Q: The target is the anti-sigma factor antagonist from Mycobacterium, with this sequence: MMADNHPAAGMPSQSGKNDFDVSEKRVDELVVLSVSGNVDMLSAPWLTEAIDAALAKRPAGLVVDLSRVDFLGSAGISVLMTTHGNMGDSGRFAVVADGPATHRPLTLLGLNEIMSLHRTLDDAVSELSDR

The starting minibinder is: MLRRLIREFYRPLSEAIRYLLYAPRQDIERFIRRVREEEEEARREGGTEEARERAEEEERRYEKLIKTFFKNFPKLVLMVIKINIRRFIRKILA

Predicted starting complex, target first:
């Protein structure tokens, strides 16, 4: 068991219960948030804070990569929907989800029809960069 | 055929509704478990002013999380319903 309790960049410290991690990187003019662990009631505020911090940099687009997320609860889905609504037609927002914990619930709920949803980070970056 | 279209629409909607009923339960159960664990840690360390102050801060945090959840979950449900109604109407008109 190596290094299990590390805070991610842009995330406030939380004692003892942190299976959640988010890291930020830039790809050209896009900001990519790589999320791992569980996105639930306890961690959703940290995802919101990371998204707000990324958008404060005024990127050309935002990608939220859920490839390493093990659980995506309704609180996490609400954060994604709020982000989509806030960015609207004026922003570029994409979500990467490929696993059974993320892609399936997002497509079951029909969210793939209102937001840009991709199975790989490369596809999401290509989609947002081609504009 | 219309029967087949209804079945293909109702099946995805039925699965979405089932997910919406179970997902908040899992969120709430995880939340309760973690609150209970933190209360047990606080009792083992309790008695100092610093421990009391941290406990009060965590209680306010939990209250905010619960209020935020109950504020947002109905909005999620309504949006999912709206999306699926739009999908159904689009399939009928196409």
């Amino acid at each position: 068991m190596m290094a299990d309790n590390h805070p991610a960049a842009g995330m406030p410290s939380q004692s003892g219960k942190n299976d959640f991690d988010v890291s930020e990187k830039r790809v050209d003019e896009l900001v990519v948030l790589s999320v791992s662990g569980n996105v639930d009631m306890l961690s959703a505020p940290w995802l919101t804070e990371a998204i707000d911090a990324a958008l404060a940099k005024r990127p050309a687009g935002l990608v939220v990569d859920l490839s390493r997320v093990d659980f995506l609860g309704s609180a996490g889905i609400s954060v994604l929907m709020t982000t989509h609504g806030n960015m609207g037609d004026s922003g570029r927002f994409a979500v990467v989800a490929d696993g059974p914990a993320t892609h399936r619930p997002l497509t079951l709920l029909g969210l793939n029809e209102i937001m840009s949803l991709h199975r790989t980070l490369d596809d999401a970056v290509s989609e947002l960069s081609d504009r | 055929m219309l029967r087949r279209l209804i079945r293909e629409f109702y099946r995805p909607l039925s699965e979405a509704i089932r997910y919406l009923l179970y997902a908040p339960r899992q969120d709430i159960e995880r939340f309760i478990r973690r609150v209970r664990e933190e209360e047990e840690e606080a009792r083992r360390e309790g008695g100092t002013e610093e421990a009391r102050e941290r406990a009060e801060e965590e209680e306010r945090r939990y209250e905010k999380l619960i209020k935020t959840f109950f504020k947002n979950f109905p909005k999620l449900v309504l949006m999912v319903i709206k999306i699926n109604i739009r999908r159904f109407i689009r399939k009928i008109l196409a």

A: All the structures and effects discussed here are computed rather than measured, with each predicted complex judged at its binding interface.

Q: What does R87K do in the binder's second helix?

A: Predicted binding is essentially unchanged, so the starting design remains the baseline. Binder Arg87 lies against target Glu113 and forms a salt bridge with it. Lysine keeps the contact but loses the bridge, and binder Arg90 loses its own bridge to Glu113 too. In this design, a nearby positive charge may be enough.

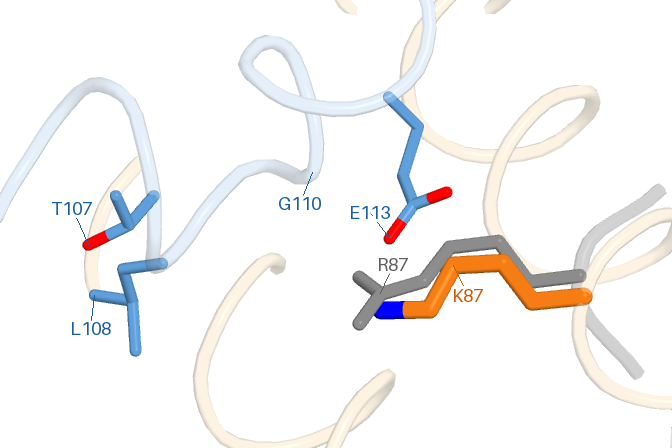
R87K is shown near target Gly110 and Glu113, with the old side chain in gray, the new one in orange and the target's residues in blue. The close-ups each come from a single predicted structure, whose polar contacts are dashed; the discussion ignores those that don't recur across predictions.

Q: How about L76E, in the same helix?

A: It is computed to be strongly unfavorable. Binder Leu76 rests against Ser74 and Ile77 on a target helix, whereas the glutamate candidate has no reliably predicted placement. A likely cause is the cost of taking a charge out of water and pressing it against a partly hydrophobic surface.

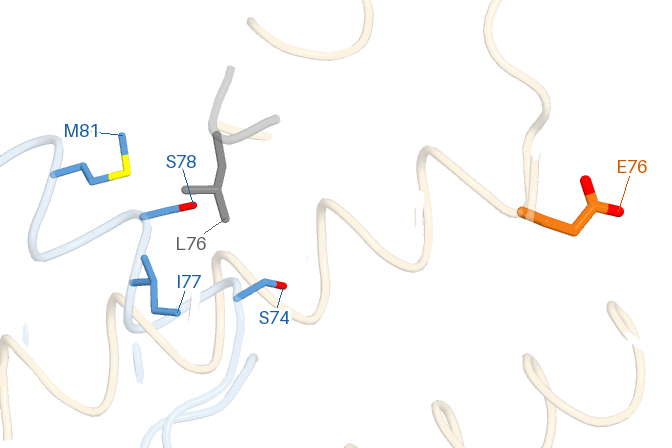
L76E is overlaid on the baseline's pose beside target Ser74, Ile77, Ser78 and Met81.

Q: And F73N, about a turn earlier?

A: The calculation heavily disfavors it. The ring of binder Phe73 sits against target Ser74, and with asparagine the arrangement of the complex becomes uncertain. A small polar amide probably cannot replace the broad packing surface of the ring.

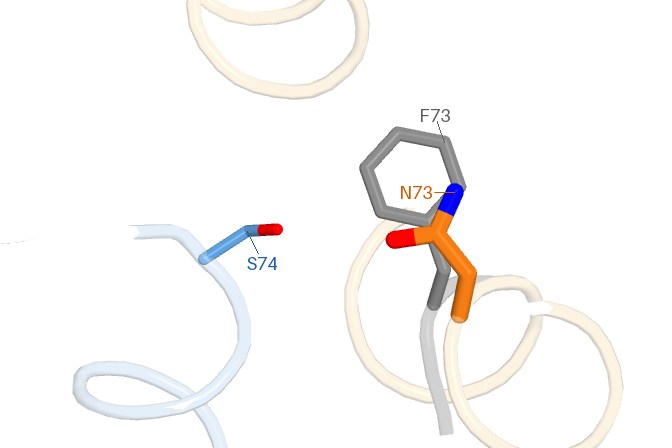
F73N is shown next to target Ser74.

Q: What happens with I83K?

A: Predicted binding is sharply reduced. Binder Ile83 nestles against target Gly110 and Ile114, while the lysine candidate finds no dependable binding position. Although target Glu113 is nearby, this spot seems to need a compact hydrophobic side chain more than another positive charge.

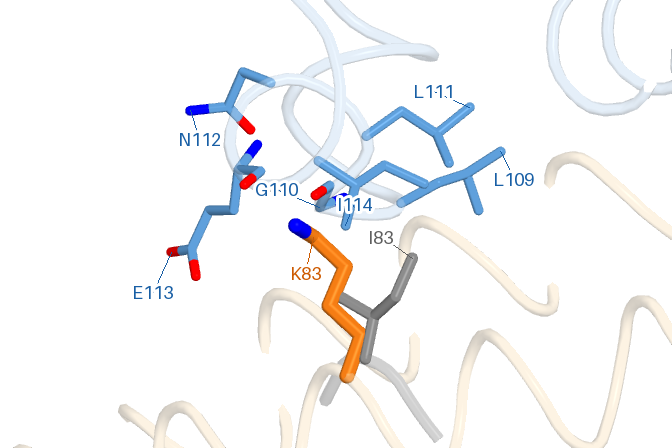
I83K is superimposed on the baseline's pose near target Gly110, Glu113 and Ile114.

Q: Over in the binder's first helix, what is the effect of E37D?

A: It is predicted to be harmless, with no real gain, and the baseline stays. Neither glutamate nor aspartate at binder position 37 keeps a lasting contact with the target, so shortening the side chain presumably disturbs little.

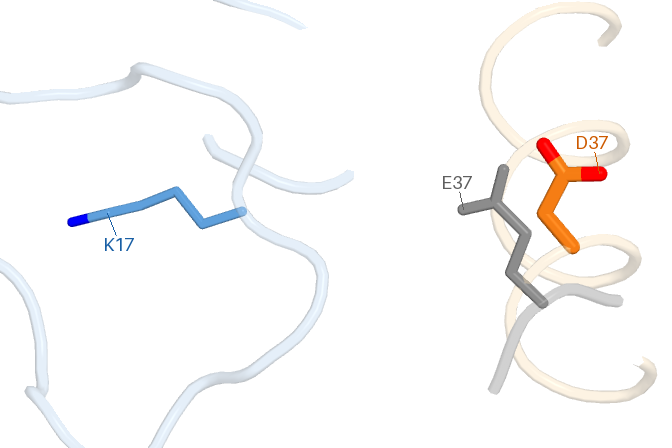
E37D appears with target Lys17.

Q: What about R34N?

A: The calculation treats it as roughly neutral, and it is not adopted. Binder Arg34 touches Leu42 in a target loop, and asparagine does so too. That preserved contact may be why this baseline can spare the arginine's length and charge.

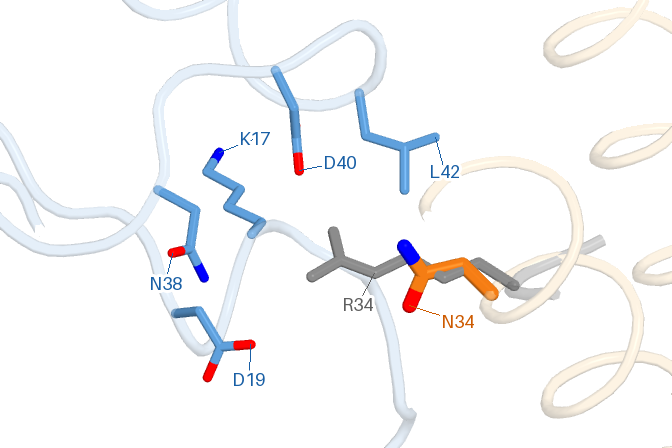
R34N is shown among target Asp19, Asn38, Asp40 and Leu42.

Q: How does E37K fare?

A: Predicted binding stays about level, so Glu37 remains in the binder. Lysine, like the glutamate it replaces, has no consistent partner on the target. With both shortening and charge reversal tolerated, this position appears to lie outside the working interface.

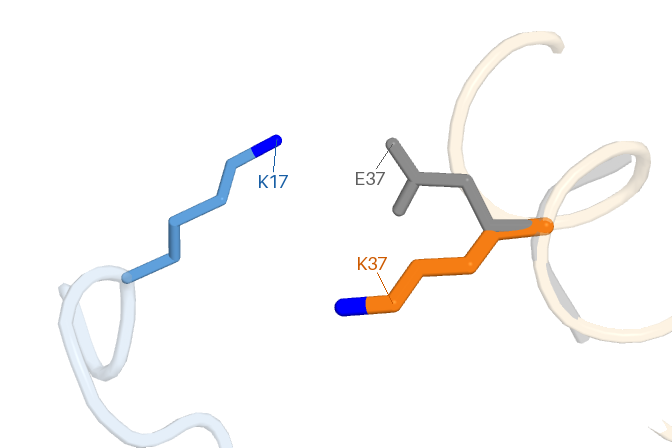
E37K is drawn alongside target Lys17.

Q: Back in the second helix, what does F69L do?

A: It is computed to be unfavorable. Binder Phe69 leans on Met41 in a target loop, and the leucine candidate cannot be placed with confidence. Leucine is still hydrophobic, which suggests that the size or flat face of the ring matters. Aromatic rings often pair well with methionine.

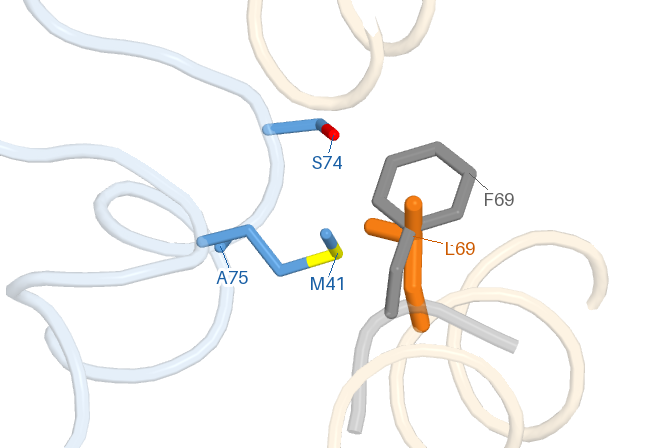
F69L is shown with target Met41, Ser74 and Ala75.

Q: What comes of R87D?

A: This mutation is predicted to be very harmful. Binder Arg87 pairs with target Glu113, but with aspartate no trustworthy complex emerges. A short acidic side chain would give up that attraction and could repel the glutamate, which fits the tolerance of positively charged lysine on this same baseline.

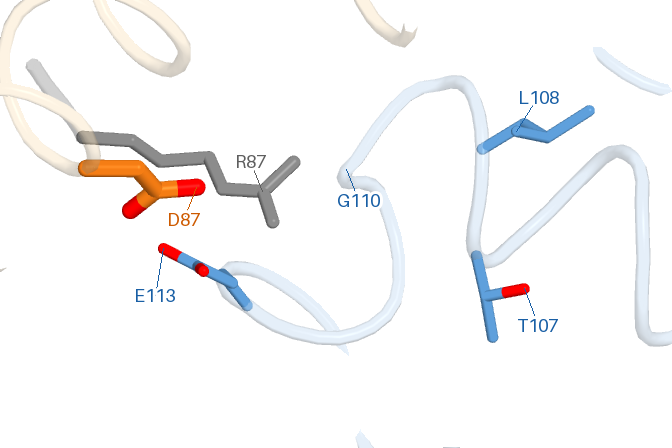
R87D is laid over the baseline's pose near target Gly110 and Glu113.

Q: And D27T, in the first helix?

A: It is disfavored by the calculation. Binder Asp27 touches target Met41 and Gly73, and hydrogen-bonds to the backbone of Ser74 and Ala75 as well as the Ser74 side chain. The threonine candidate's position is uncertain. Those backbone groups lie at the start of a target helix, where exposed NH groups welcome a negative charge, so neutral threonine is probably a poorer partner.

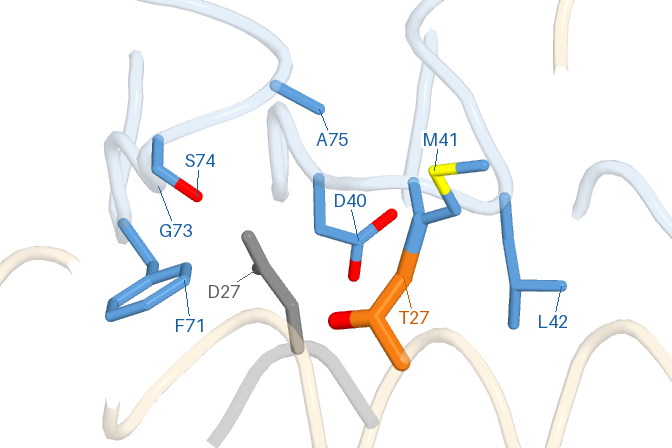
D27T is shown near target Met41, Gly73, Ser74 and Ala75.

Q: What does M79N do in the second helix?

A: Predicted binding is improved, and this candidate becomes the baseline. Binder Met79 contacts target Met81, and so does the new asparagine, so the contacts don't explain the gain. A shorter, polar side chain might suit a partly exposed spot, but that is conjecture.

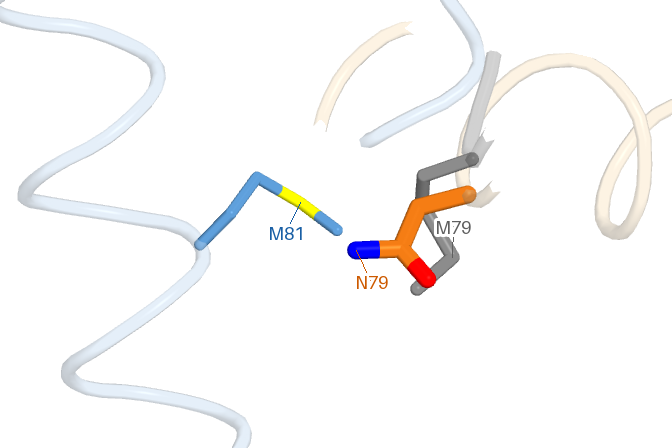
M79N appears beside target Met81.

Q: With Asn79 in the binder, how does R87K fare?

A: Here it is computed to be highly unfavorable, and arginine stays. Binder Arg87 forms a salt bridge with target Glu113 in this baseline, while the lysine candidate has no well-defined docking position. The same mutation is neutral in the starting design, and the contacts don't reveal why the two differ. Tolerance in one background evidently need not transfer to another.

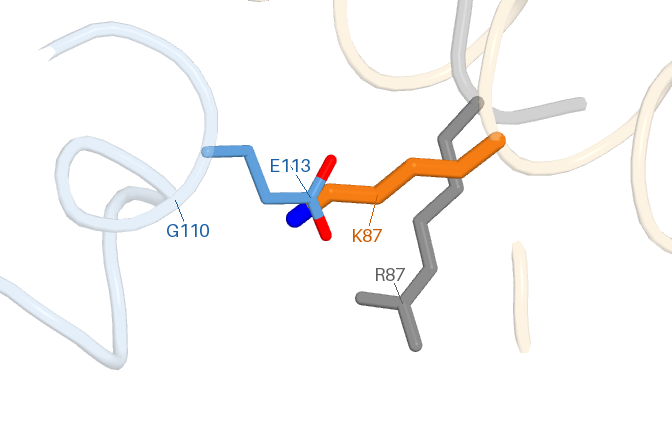
R87K is overlaid on the baseline's pose with target Gly110 and Glu113.

Q: What about N84H, a turn away?

A: The calculation favors it, so it joins M79N in the baseline. Binder Asn84 only grazes target Leu109, whereas histidine settles against it, plausibly because a ring offers more packing surface. The binder also shifts: its Glu15 leaves target Leu108, its Tyr19 leaves target Ile77, and its Arg34 loses a salt bridge to target Asp40. The predicted gain comes despite those losses.

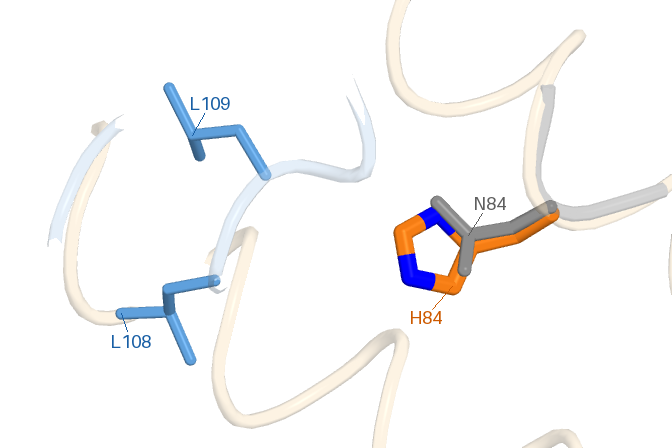
N84H is shown with target Leu108 and Leu109.

Q: What is the effect of Y19V in the first helix?

A: Predicted binding is reduced, and the tyrosine is kept. Binder Tyr19 spans a hydrophobic patch made of target Pro105, Leu108 and Leu109. Valine still meets the leucines but no longer reaches the proline, and the binder moves. The smaller side chain probably covers this patch less fully.

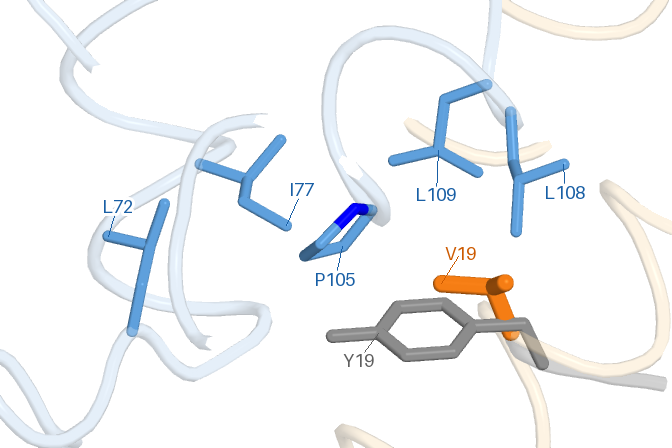
Y19V is drawn near target Pro105, Leu108 and Leu109.

Q: How does F69L do on this baseline?

A: It is strongly disfavored by the calculation. Binder Phe69 now lies against target Ala75 as well as Met41, and leucine again leaves the binding arrangement unresolved. A penalty in both backgrounds strengthens the inference that hydrophobicity alone is insufficient here.

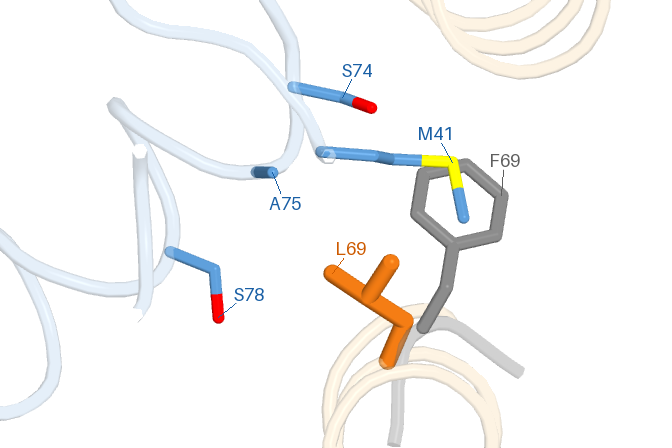
F69L appears among target Met41, Ser74, Ala75 and Ser78.

Q: And F69Y?

A: It is predicted to be helpful and is carried forward with M79N and N84H. Binder Tyr69 keeps the contact with target Met41, gives up the one with Ala75, and adds a hydrogen bond to Ser74. As the binder repositions, its Arg30 gains a hydrogen bond to target Asn38, and its Arg34 gains salt bridges to target Asp19 and Asp40. Tyrosine preserves the ring that leucine lacks, and the benefit may come from its hydroxyl, from the more distant polar contacts, or from both.

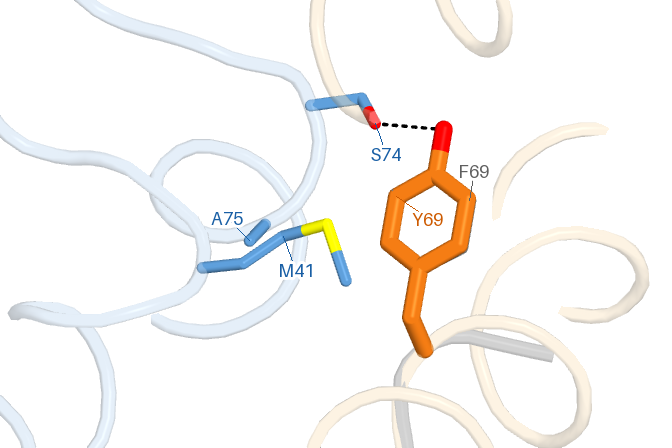
F69Y is shown beside target Met41, Ser74 and Ala75.

Q: What happens with R34K?

A: Predicted binding is about the same, so the baseline keeps arginine. Binder Arg34 now hydrogen-bonds to the backbone of target Gly16, bridges to Asp19 and Asp40, and touches Leu42. Lysine retains everything except the backbone bond, suggesting that this bond adds little while the other contacts hold.

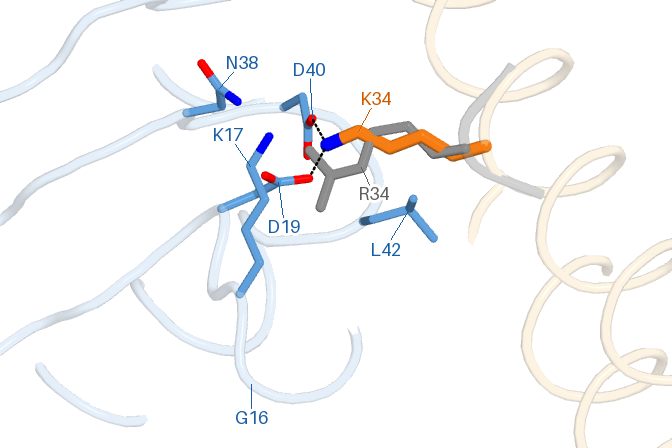
R34K is shown near target Gly16, Asp19, Asp40 and Leu42.

Q: With Tyr69 in the binder, what does Y19V do?

A: It is computed to be very unfavorable and is not kept. Like tyrosine, valine touches target Pro105, Leu108 and Leu109. Elsewhere, binder Asp27 gains a contact with target Asp40 and a hydrogen bond to the backbone of target Met41. Binder Arg34, however, loses its bridge to target Asp40, and binder Ile83 loses touch with target Glu113. These exchanges don't clearly explain so large a penalty, though both valine candidates fit the idea that a small side chain can touch a patch without covering it well.

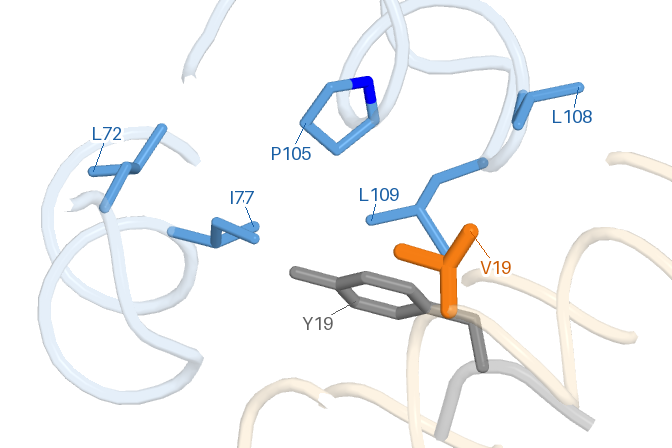
Y19V appears with target Ile77, Pro105, Leu108 and Leu109.

Q: Which design comes out best overall?

A: The one carrying M79N, N84H and F69Y. Its predicted binding is greatly improved over the start, and its interface is modelled with confidence. Its sequence is: MLRRLIREFYRPLSEAIRYLLYAPRQDIERFIRRVREEEEEARREGGTEEARERAEEEERRYEKLIKTYFKNFPKLVLNVIKIHIRRFIRKILA

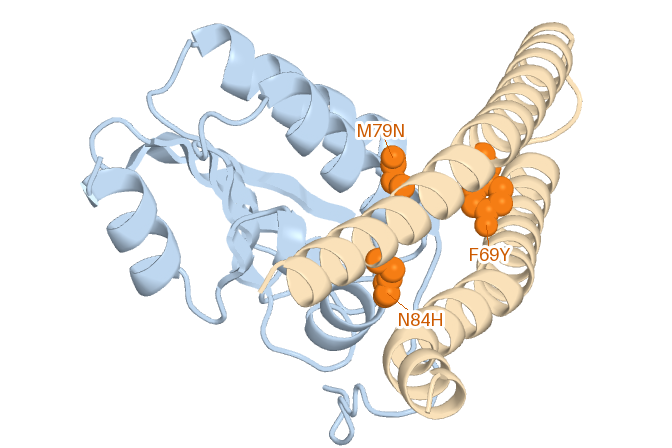
The whole final complex is shown with the target in pale blue, the binder in pale orange, and the side chains changed by F69Y, M79N and N84H as orange spheres.

Q: So what does this target want from a binder?

A: The predictions favor substantial hydrophobic packing with well-placed polar groups. On the binder, that means a large ring at position 19 over target Pro105, Leu108 and Leu109, and an aromatic residue at 69 against target Met41, preferably tyrosine, which also bonds to target Ser74. They favor keeping binder Phe73 and Leu76 along the target helix bearing Ser74 and Ile77, and binder Ile83 against target Gly110 and Ile114. Histidine is preferred to asparagine at binder position 84, by target Leu109, and asparagine to methionine at 79, by target Met81.

Among charged residues, the calculations favor binder Asp27 at the start of the target's Ser74 helix and binder Arg87 opposite target Glu113. Binder position 34 is more forgiving, accepting asparagine in the starting design and lysine in the final one, while position 37 appears indifferent to charge.

The predictions argue against putting glutamate at binder position 76 or lysine at 83, replacing the rings at 19, 69 or 73 with smaller side chains, exchanging Asp27 for threonine, or making position 87 acidic. Even lysine at 87 is a risk, since its predicted effect depends on the rest of the binder.